The target is a DUF1842 domain-containing protein from Mycobacterium: MAELDYAFLAEYAQITDGNLTVVNASFIHVKVPVPTVFQLAIAGRVRAPADAGEVRVDIQFNGPDENAPTVKFQMNLNTEGHPVYDNKVGILFAVRAGVFIATHGLYVATIDVDGKKARTLAFEALPL

The starting binder is a nanobody, numbered sequentially along its chain: DVQLVESGGGLVQAGGSLRLSCAASGFTFSDYDMYWGRQAPGKGREWVSGISDDGDFTAYASSVKGRFTISRDNAKNTLYLQMNNLKPEDTALYYCVKLALSYDSSTNNGDLYFYWGQGTQVTVSS

Modelled complex:
């Protein structure tokens, strides 16, 4: 059974040669003017049985205005080609994104793994 | 080649109305949520409104809610924005916007970016 090992928000993230590089990870407050587009990254690692095939990750962003458009996307992570440890593989992912910040308040990223809610990440957008 | 071409902008007096259109091509329009964004002179880009791929869900920035109506015609690959009771602060370049994920399955790196169209100018005079 695949599970989310960890996930976090960062200003930037990239996977190079099987390793994760991040800049300014784990922020929970950002000071921005409104309206703006705020650039961020979502990165993490899934642990799965080595023979699981693919693992589906769904990510959804929501802001404080429930009526605002929802940003959502999905990835299928392949378990093949990763080093095996403890009969499992660790699969990194990194997605860079612009997020509309129309109002100050709480912005939430929900991460589902294989259709099950795995994590909620959040940050507060604050006035400059 | 993704293309988003806006039209319907112009000069209008405060209290007036305009209807913007966005002709979309180069992708299966009915598969994507679509958005209107705008940029006033000297300001950052902001979203204005969004609509789900099937049209069932709509959303609006608080500054335009009740005055603007987003709609789409998937048979014509066209996105619309009806703007009523226009105010001078609505003056901006208006853009049709598509959210796109560029995902590399070999590395699991993704880029979620906005594709902004050509823009159509809306100018609201007092």
């Amino acid at each position: 059974m695949a599970e989310l090992d960890y996930a976090f928000l960062a200003e930037y993230a990239q996977i190079t040669d099987g390793n994760l590089t991040v800049v300014n990870a784990s922020f929970i407050h950002v000071k921005v003017p409104v309206p703006t587009v705020f650039q961020l990254a979502i990165a993490g690692r899934v642990r799965a049985p080595a023979d699981a095939g693919e693992v589906r990750v769904d990510i959804q962003f929501n802001g404080p205005d429930e009526n605002a458009p929802t940003v959502k996307f999905q990835m299928n992570l392949n378990t093949e080609g990763h080093p095996v440890y403890d009969n499992k593989v660790g699969i990194l992912f990194a997605v860079r994104a612009g997020v509309f910040i129309a109002t100050h308040g709480l912005y939430v990223a929900t991460i589902d793994v294989d259709g099950k809610k795995a994590r909620t990440l959040a940050f507060e957008a604050l006035p400059l | 080649d993704v293309q988003l071409v806006e039209s319907g902008g112009g000069l209008v007096q405060a209290g007036g109305s305009l209807r913007l259109s966005c002709a979309a091509s180069g992708f299966t329009f009915s598969d994507y949520d679509m958005y209107w964004g705008r940029q006033a002179p000297g300001k950052g880009r902001e979203w204005v409104s969004g609509i789900s791929d099937d049209g069932d869900f709509t959303a609006y920035a608080s500054s335009v809610k009740g005055r603007f109506t987003i709609s789409r015609d998937n048979a014509k690959n066209t996105l619309y924005l009806q703007m009523n009771n226009l105010k001078p602060e609505d003056t901006a370049l208006y853009y049709c916007v598509k959210l796109a994920l560029s995902y590399d399955s070999s590395t699991n790196n993704g880029d979620l970016y906005f594709y902004w169209g050509q823009g159509t100018q809306v100018t609201v005079s007092s």

Nothing here was measured; all structures and outcomes are computed predictions.

Does N109R, in the binder's CDR3, improve predicted affinity for the target? No, it is far poorer. N109 rests against the target's I15 and hydrogen-bonds to its backbone, whereas the candidate has no reliable placement. A positive charge may be unwelcome near the target's R96.

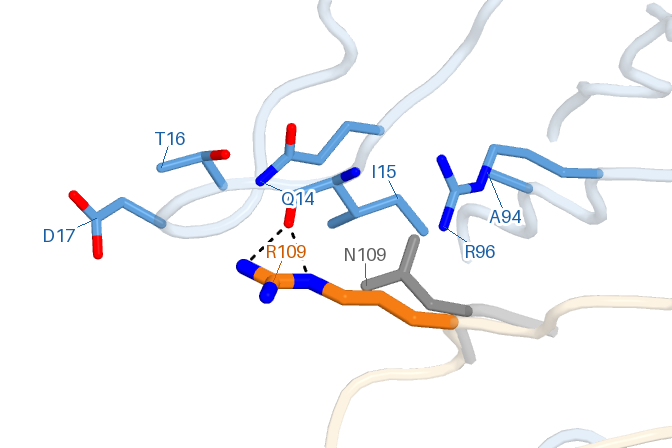
N109R near the target's I15 and R96, with the old side chain gray, the new orange and target residues blue. Here and below, any dashes link polar atoms that lie close in one sampled model; the text follows the consensus of the predictions, so the two can differ.

Is L99E/D111Y, both in CDR3, predicted to be deleterious to binding? No, it is about neutral, and the parent sequence stays. E99 only grazes the target's V71, which leucine contacted, and Y111 trades a salt bridge with the target's R96 for side-chain packing. The binder shifts, and new contacts elsewhere may offset the losses.

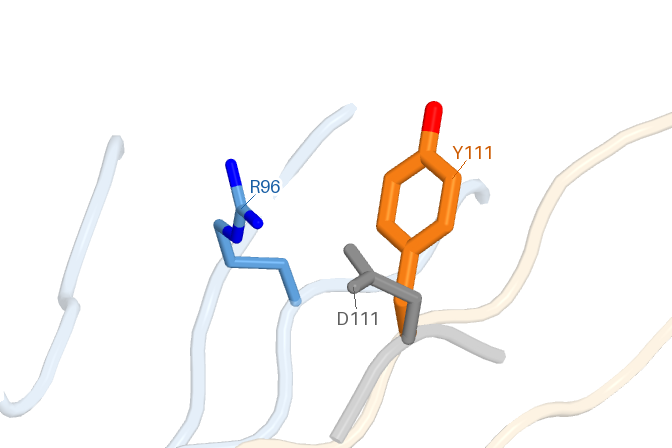
D111Y beside the target's R96.

Would one expect Y35S/F114N to bind less well than the parent sequence? Yes, much weaker binding is expected. Y35 in CDR1 lies against the target's P69, and F114 in CDR3 against its F100. Small polar replacements probably cover these nonpolar surfaces poorly, and no convincing complex emerges, though neither mutation can be blamed individually.

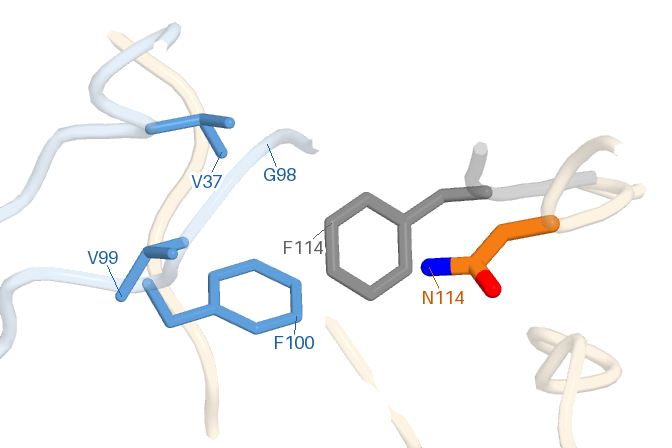
F114N, overlaid on the parent's pose, near the target's V37 and F100.

Should the N109F candidate be predicted to bind worse than the parent sequence? No, about the same, and it is not kept. The binder gives up its hydrogen bond to the target's I15 and shifts, with the new ring leaning on the target's A94 and R96. This position evidently has room for a large uncharged residue.

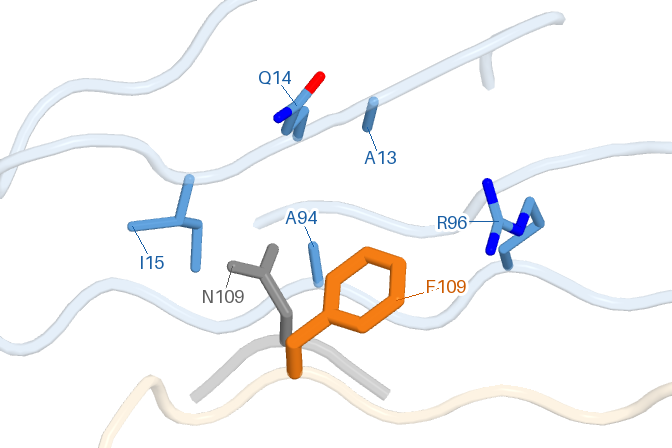
N109F among the target's I15, A94 and R96.

Is Y103L/N108W/N109D/L112Y, all in CDR3, a predicted gain, loss or neutral change? A large loss, with no dependable binding arrangement. In the parent sequence, Y103, N108, N109 and L112 hydrogen-bond to the target's backbone at N76, L92/A94, I15 and R96, respectively. Changing them together plausibly disrupts the loop's fit along the target's strands.

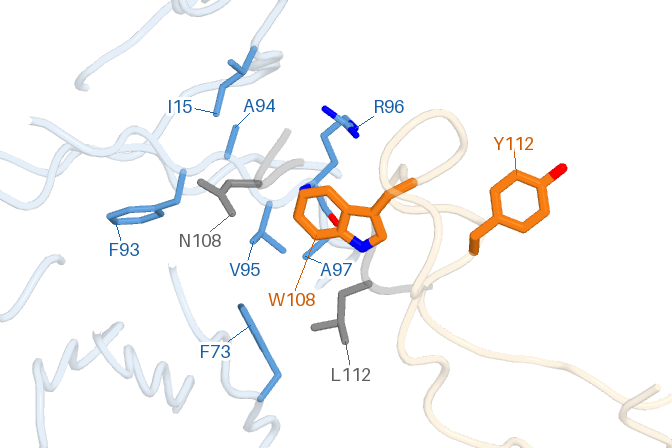
N108W and L112Y, overlaid on the parent's pose, near the target's F73, F93, A94 and A97.

Is D33N/F57K/L101I/D111E predicted to be a stronger binder? Yes, far stronger, and it becomes the parent sequence. In CDR1, N33 hydrogen-bonds to the target's T70 backbone, which aspartate hardly reached. In CDR2, K57 lies along the target's N67–P69 loop, where phenylalanine had no lasting contact. In CDR3, I101 keeps contact with the target's F73, while the longer E111 retains the R96 salt bridge and adds packing. The pose also moves, so the credit cannot be divided.

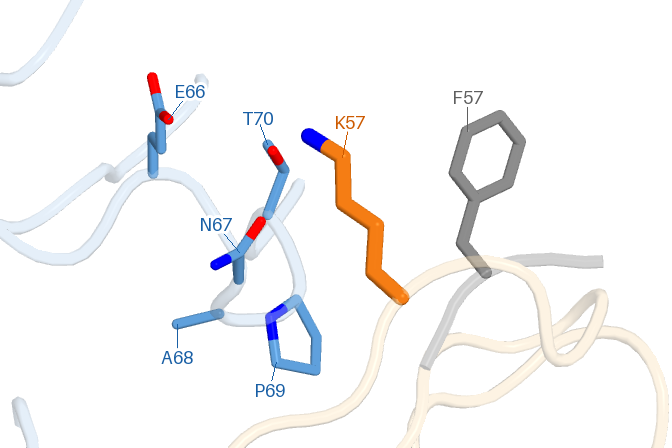
F57K along the target's E66–T70 loop.

Does E111T give better predicted affinity than the new parent sequence? No, far poorer. Short, neutral threonine loses the salt bridge and scarcely reaches the target's R96, and the neighbouring binder residue L112 loses a backbone hydrogen bond to G98. Glutamate seems to matter in this pose, although the starting design tolerated tyrosine here alongside L99E.

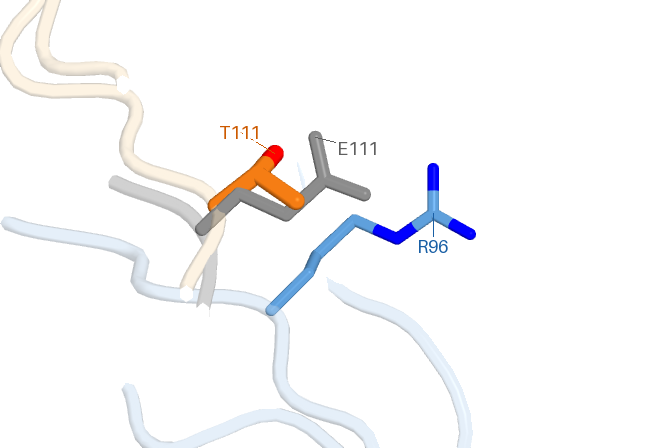
E111T beside the target's R96.

Is N108R deleterious to predicted binding? Yes. Arginine keeps the backbone pairing with the target's A94 and reaches H82, I91 and L92, but gives up asparagine's hydrogen bond to the L92 backbone and its contacts with L77 and F93. The compact amide appears to fit this strand better.

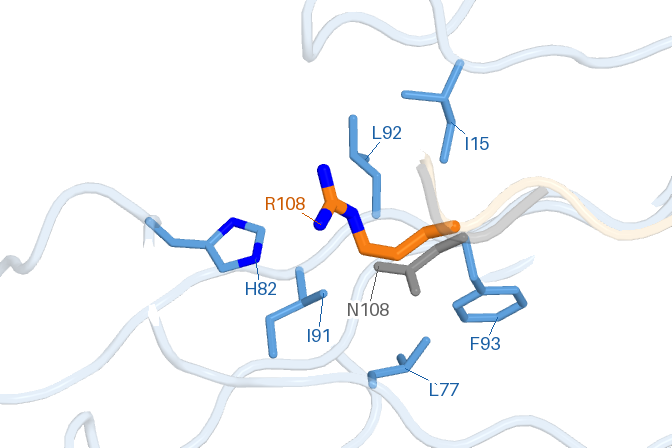
N108R among the target's L77, H82, I91, L92 and F93.

Would one anticipate weaker binding from Y35F/S102K? Yes, weaker binding is predicted. Y35 in CDR1 and S102 in CDR3 only brush the target's V71 and F73, respectively, and neither replacement holds a contact. The cost may be indirect, since the binder's Y103 also leaves F73 and its L112 loses the hydrogen bond to G98.

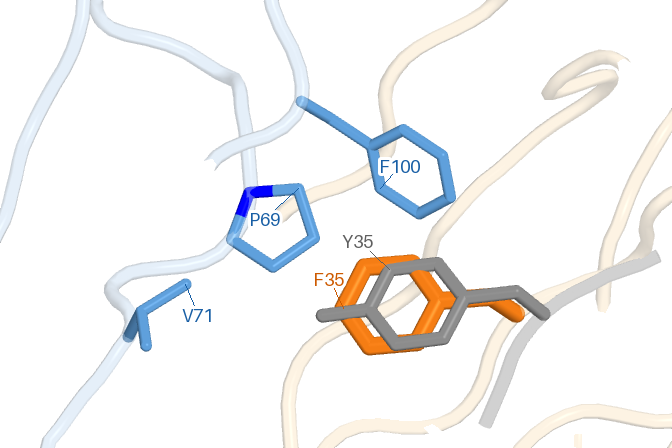
Y35F near the target's P69, V71 and F100.

Should Y103F/L112F be expected to bind worse than the parent sequence? No, it should bind better, and both mutations carry forward. F103 gives up tyrosine's contact with the target's F73 and hydrogen bond to N76, but keeps M75 and adds L77 and V95. F112 leaves F73 and drops the G98 hydrogen bond, spreading across the target's Q39 and R96–G98. The binder's I101 now reaches V95 too, and its D53 forms a salt bridge with K72. Better nonpolar coverage plausibly outweighs the lost hydrogen bonds.

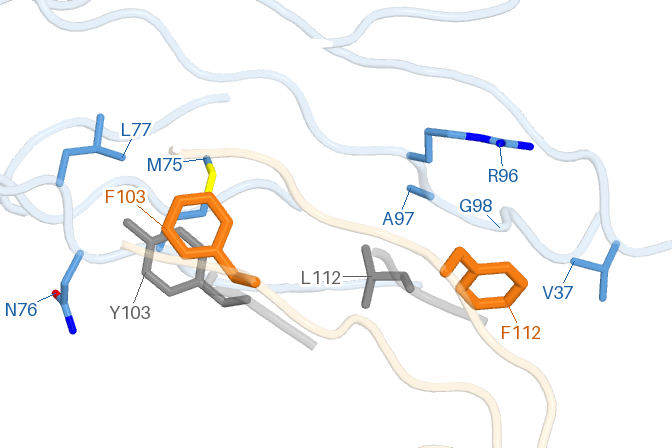
Y103F and L112F near the target's M75, L77 and R96–G98.

Does L99V/I101L count as a gain, a loss or neutral in the prediction? A large loss. The shorter V99 no longer reaches the target's V37, and L101 merely skims Q74, whereas isoleucine nestled among F73, V95 and A97. Leucine at 101 did contact F73 in the starting design, so the fit probably depends on its neighbours as well as its own shape.

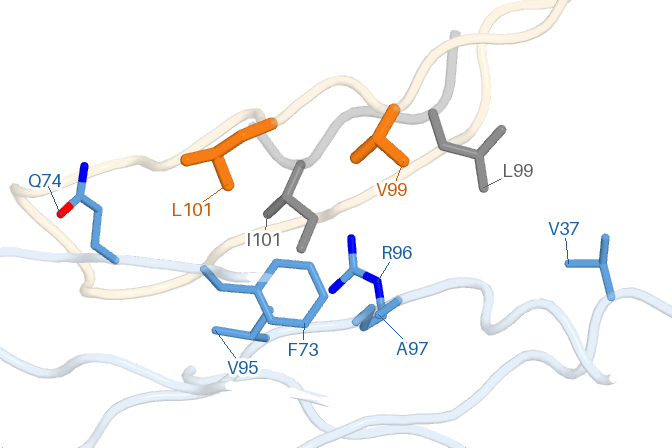
L99V and I101L near the target's V37, F73, V95 and A97.

Is I101F/G110S/E111G/F112P a stronger binder in the model? No, far weaker. F101 still finds nonpolar partners, but S110 loses glycine's backbone pairing with the target's A94 and R96, G111 cannot make the salt bridge, and P112 lacks both the aromatic ring and the backbone NH for bonding to R96. The binder shifts and its N108 loses its hydrogen bonds too, suggesting that the strand-like pairing has come apart.

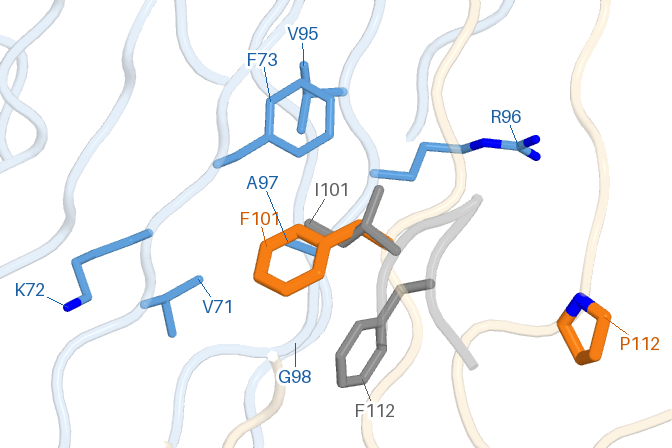
I101F and F112P near the target's V71, F73 and R96–G98.

Does Y35F/L99R/E111N/F112L improve the predicted affinity? No, it is poorer. F35 preserves contact with the target's F100, and R99 exchanges V37 for V71 and a hydrogen bond to G98. N111 loses the R96 salt bridge, while L112 turns from the target's Q39 toward V71 and F73. The binder's I101 also slips off V95 and A97, so several losses could contribute.

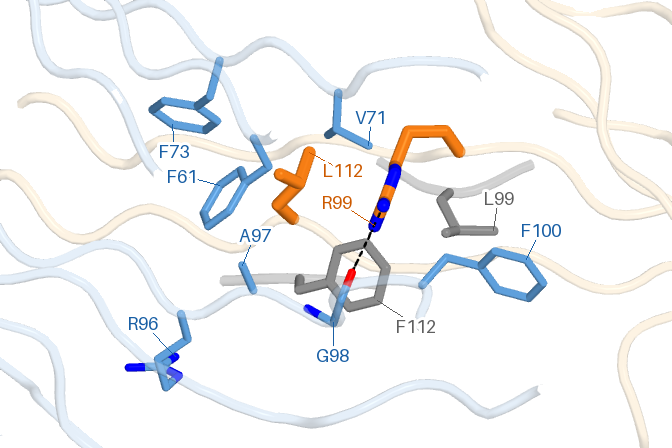
L99R and F112L near the target's V71, F73 and R96–G98.

Is Y113I, in CDR3, predicted to harm binding? No; it is advantageous, and joins the parent sequence. Neither side chain holds a contact with the target, although the binder's N108 regains L77. The contacts do little to explain the gain; a β-branched residue might favor an extended loop shape.

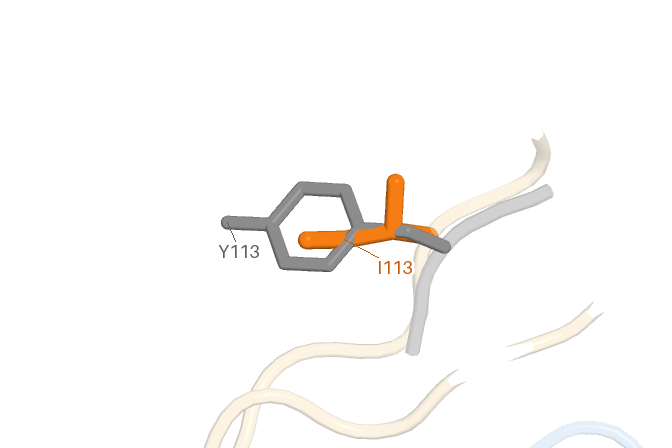
Y113I, with no target residue close enough to be drawn.

Would one expect F103H/N109D to bind less well than the parent sequence? Yes, much weaker binding is expected, and the binder finds no settled position. Histidine brings polarity to a ring that sat against the target's M75, L77 and V95. Aspartate lacks the amide NH₂ with which N109 can donate a hydrogen bond to the target's I15 backbone. Either could be responsible.

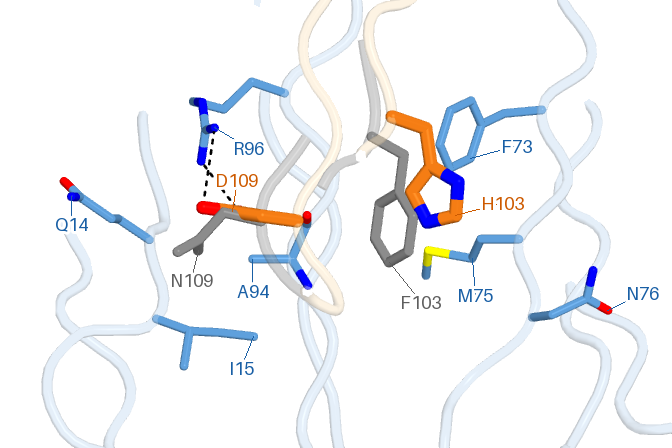
F103H and N109D near the target's I15, M75 and R96.

Should N108G/F112Y bind worse, according to the model? Yes, much worse. G108 retains the backbone pairing with the target's A94 but loses the L77 contact and the L92 hydrogen bond. Y112 stays on the target's A97 and G98 but loses phenylalanine's contacts with V37 and Q39. Backbone pairing alone seems insufficient without well-fitted side chains.

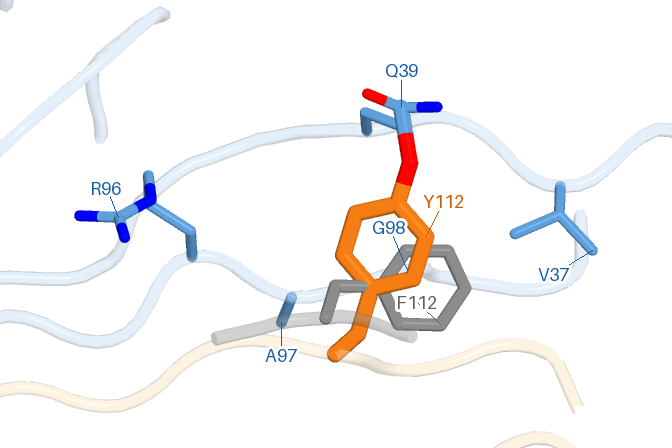
F112Y near the target's V37, Q39 and R96–G98.

Is F114E a predicted gain, loss or neutral change? A gain, and it is kept. F114 touches the target's V37, whereas glutamate has no persistent partner, and the binder's F112 regains contact with R96. Removing the ring may let F112 settle, but the contacts leave the reason uncertain.

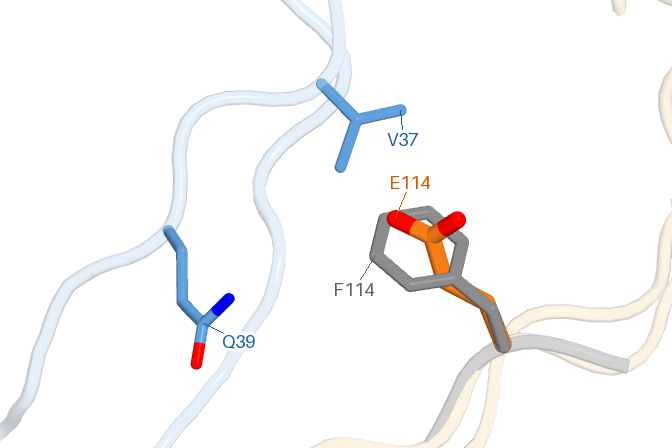
F114E near the target's V37 and Q39.

The best design carries D33N/F57K/L101I/Y103F/D111E/L112F/Y113I/F114E and is predicted to bind far better than the starting nanobody, with a confidently modelled interface: DVQLVESGGGLVQAGGSLRLSCAASGFTFSDYNMYWGRQAPGKGREWVSGISDDGDKTAYASSVKGRFTISRDNAKNTLYLQMNNLKPEDTALYYCVKLAISFDSSTNNGEFIEYWGQGTQVTVSS

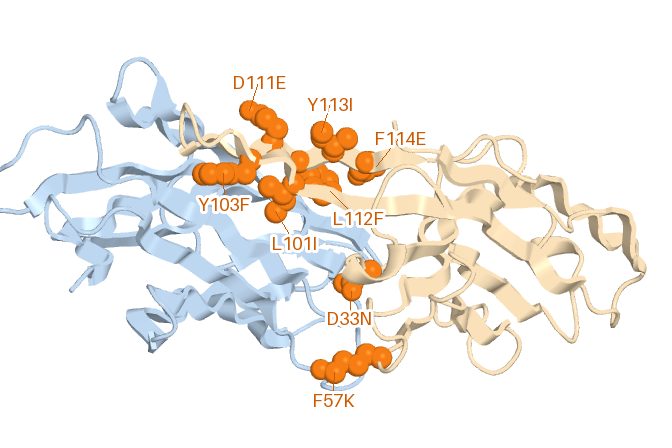
The whole final complex, with the target pale blue, the binder pale orange and side chains that differ from the start as orange spheres.

The predictions favor a CDR3 that pairs its backbone with the target's A94 and R96 through binder residues 108, 110 and 112. Asparagine at 108 and 109 adds hydrogen bonds to the target's L92 and I15 backbones, though 109 also tolerates phenylalanine. Beside this pairing, they favor nonpolar side chains of the right shape: leucine at 99 for the target's V37, isoleucine at 101 for F73, V95 and A97, phenylalanine at 103 for M75 and V95, and phenylalanine at 112 for V37, Q39 and R96–G98.

Around that core, the binder's polar N33, D53 and K57 engage the target's E66–K72 stretch, while aromatic Y35 and framework W47 cover F100 and P35–V37. Glutamate is favored at 111, although its salt bridge is not among the final design's steady contacts. Positions 113 and 114 do better with isoleucine and glutamate than with their original rings, despite making no lasting contact.

The predictions discourage arginine at 108 or 109 and threonine at 111. With less certainty, because these came in combinations, they also discourage glycine at 108, aspartate at 109, serine at 110, proline or tyrosine at 112, and smaller or more polar residues at 35 and 103.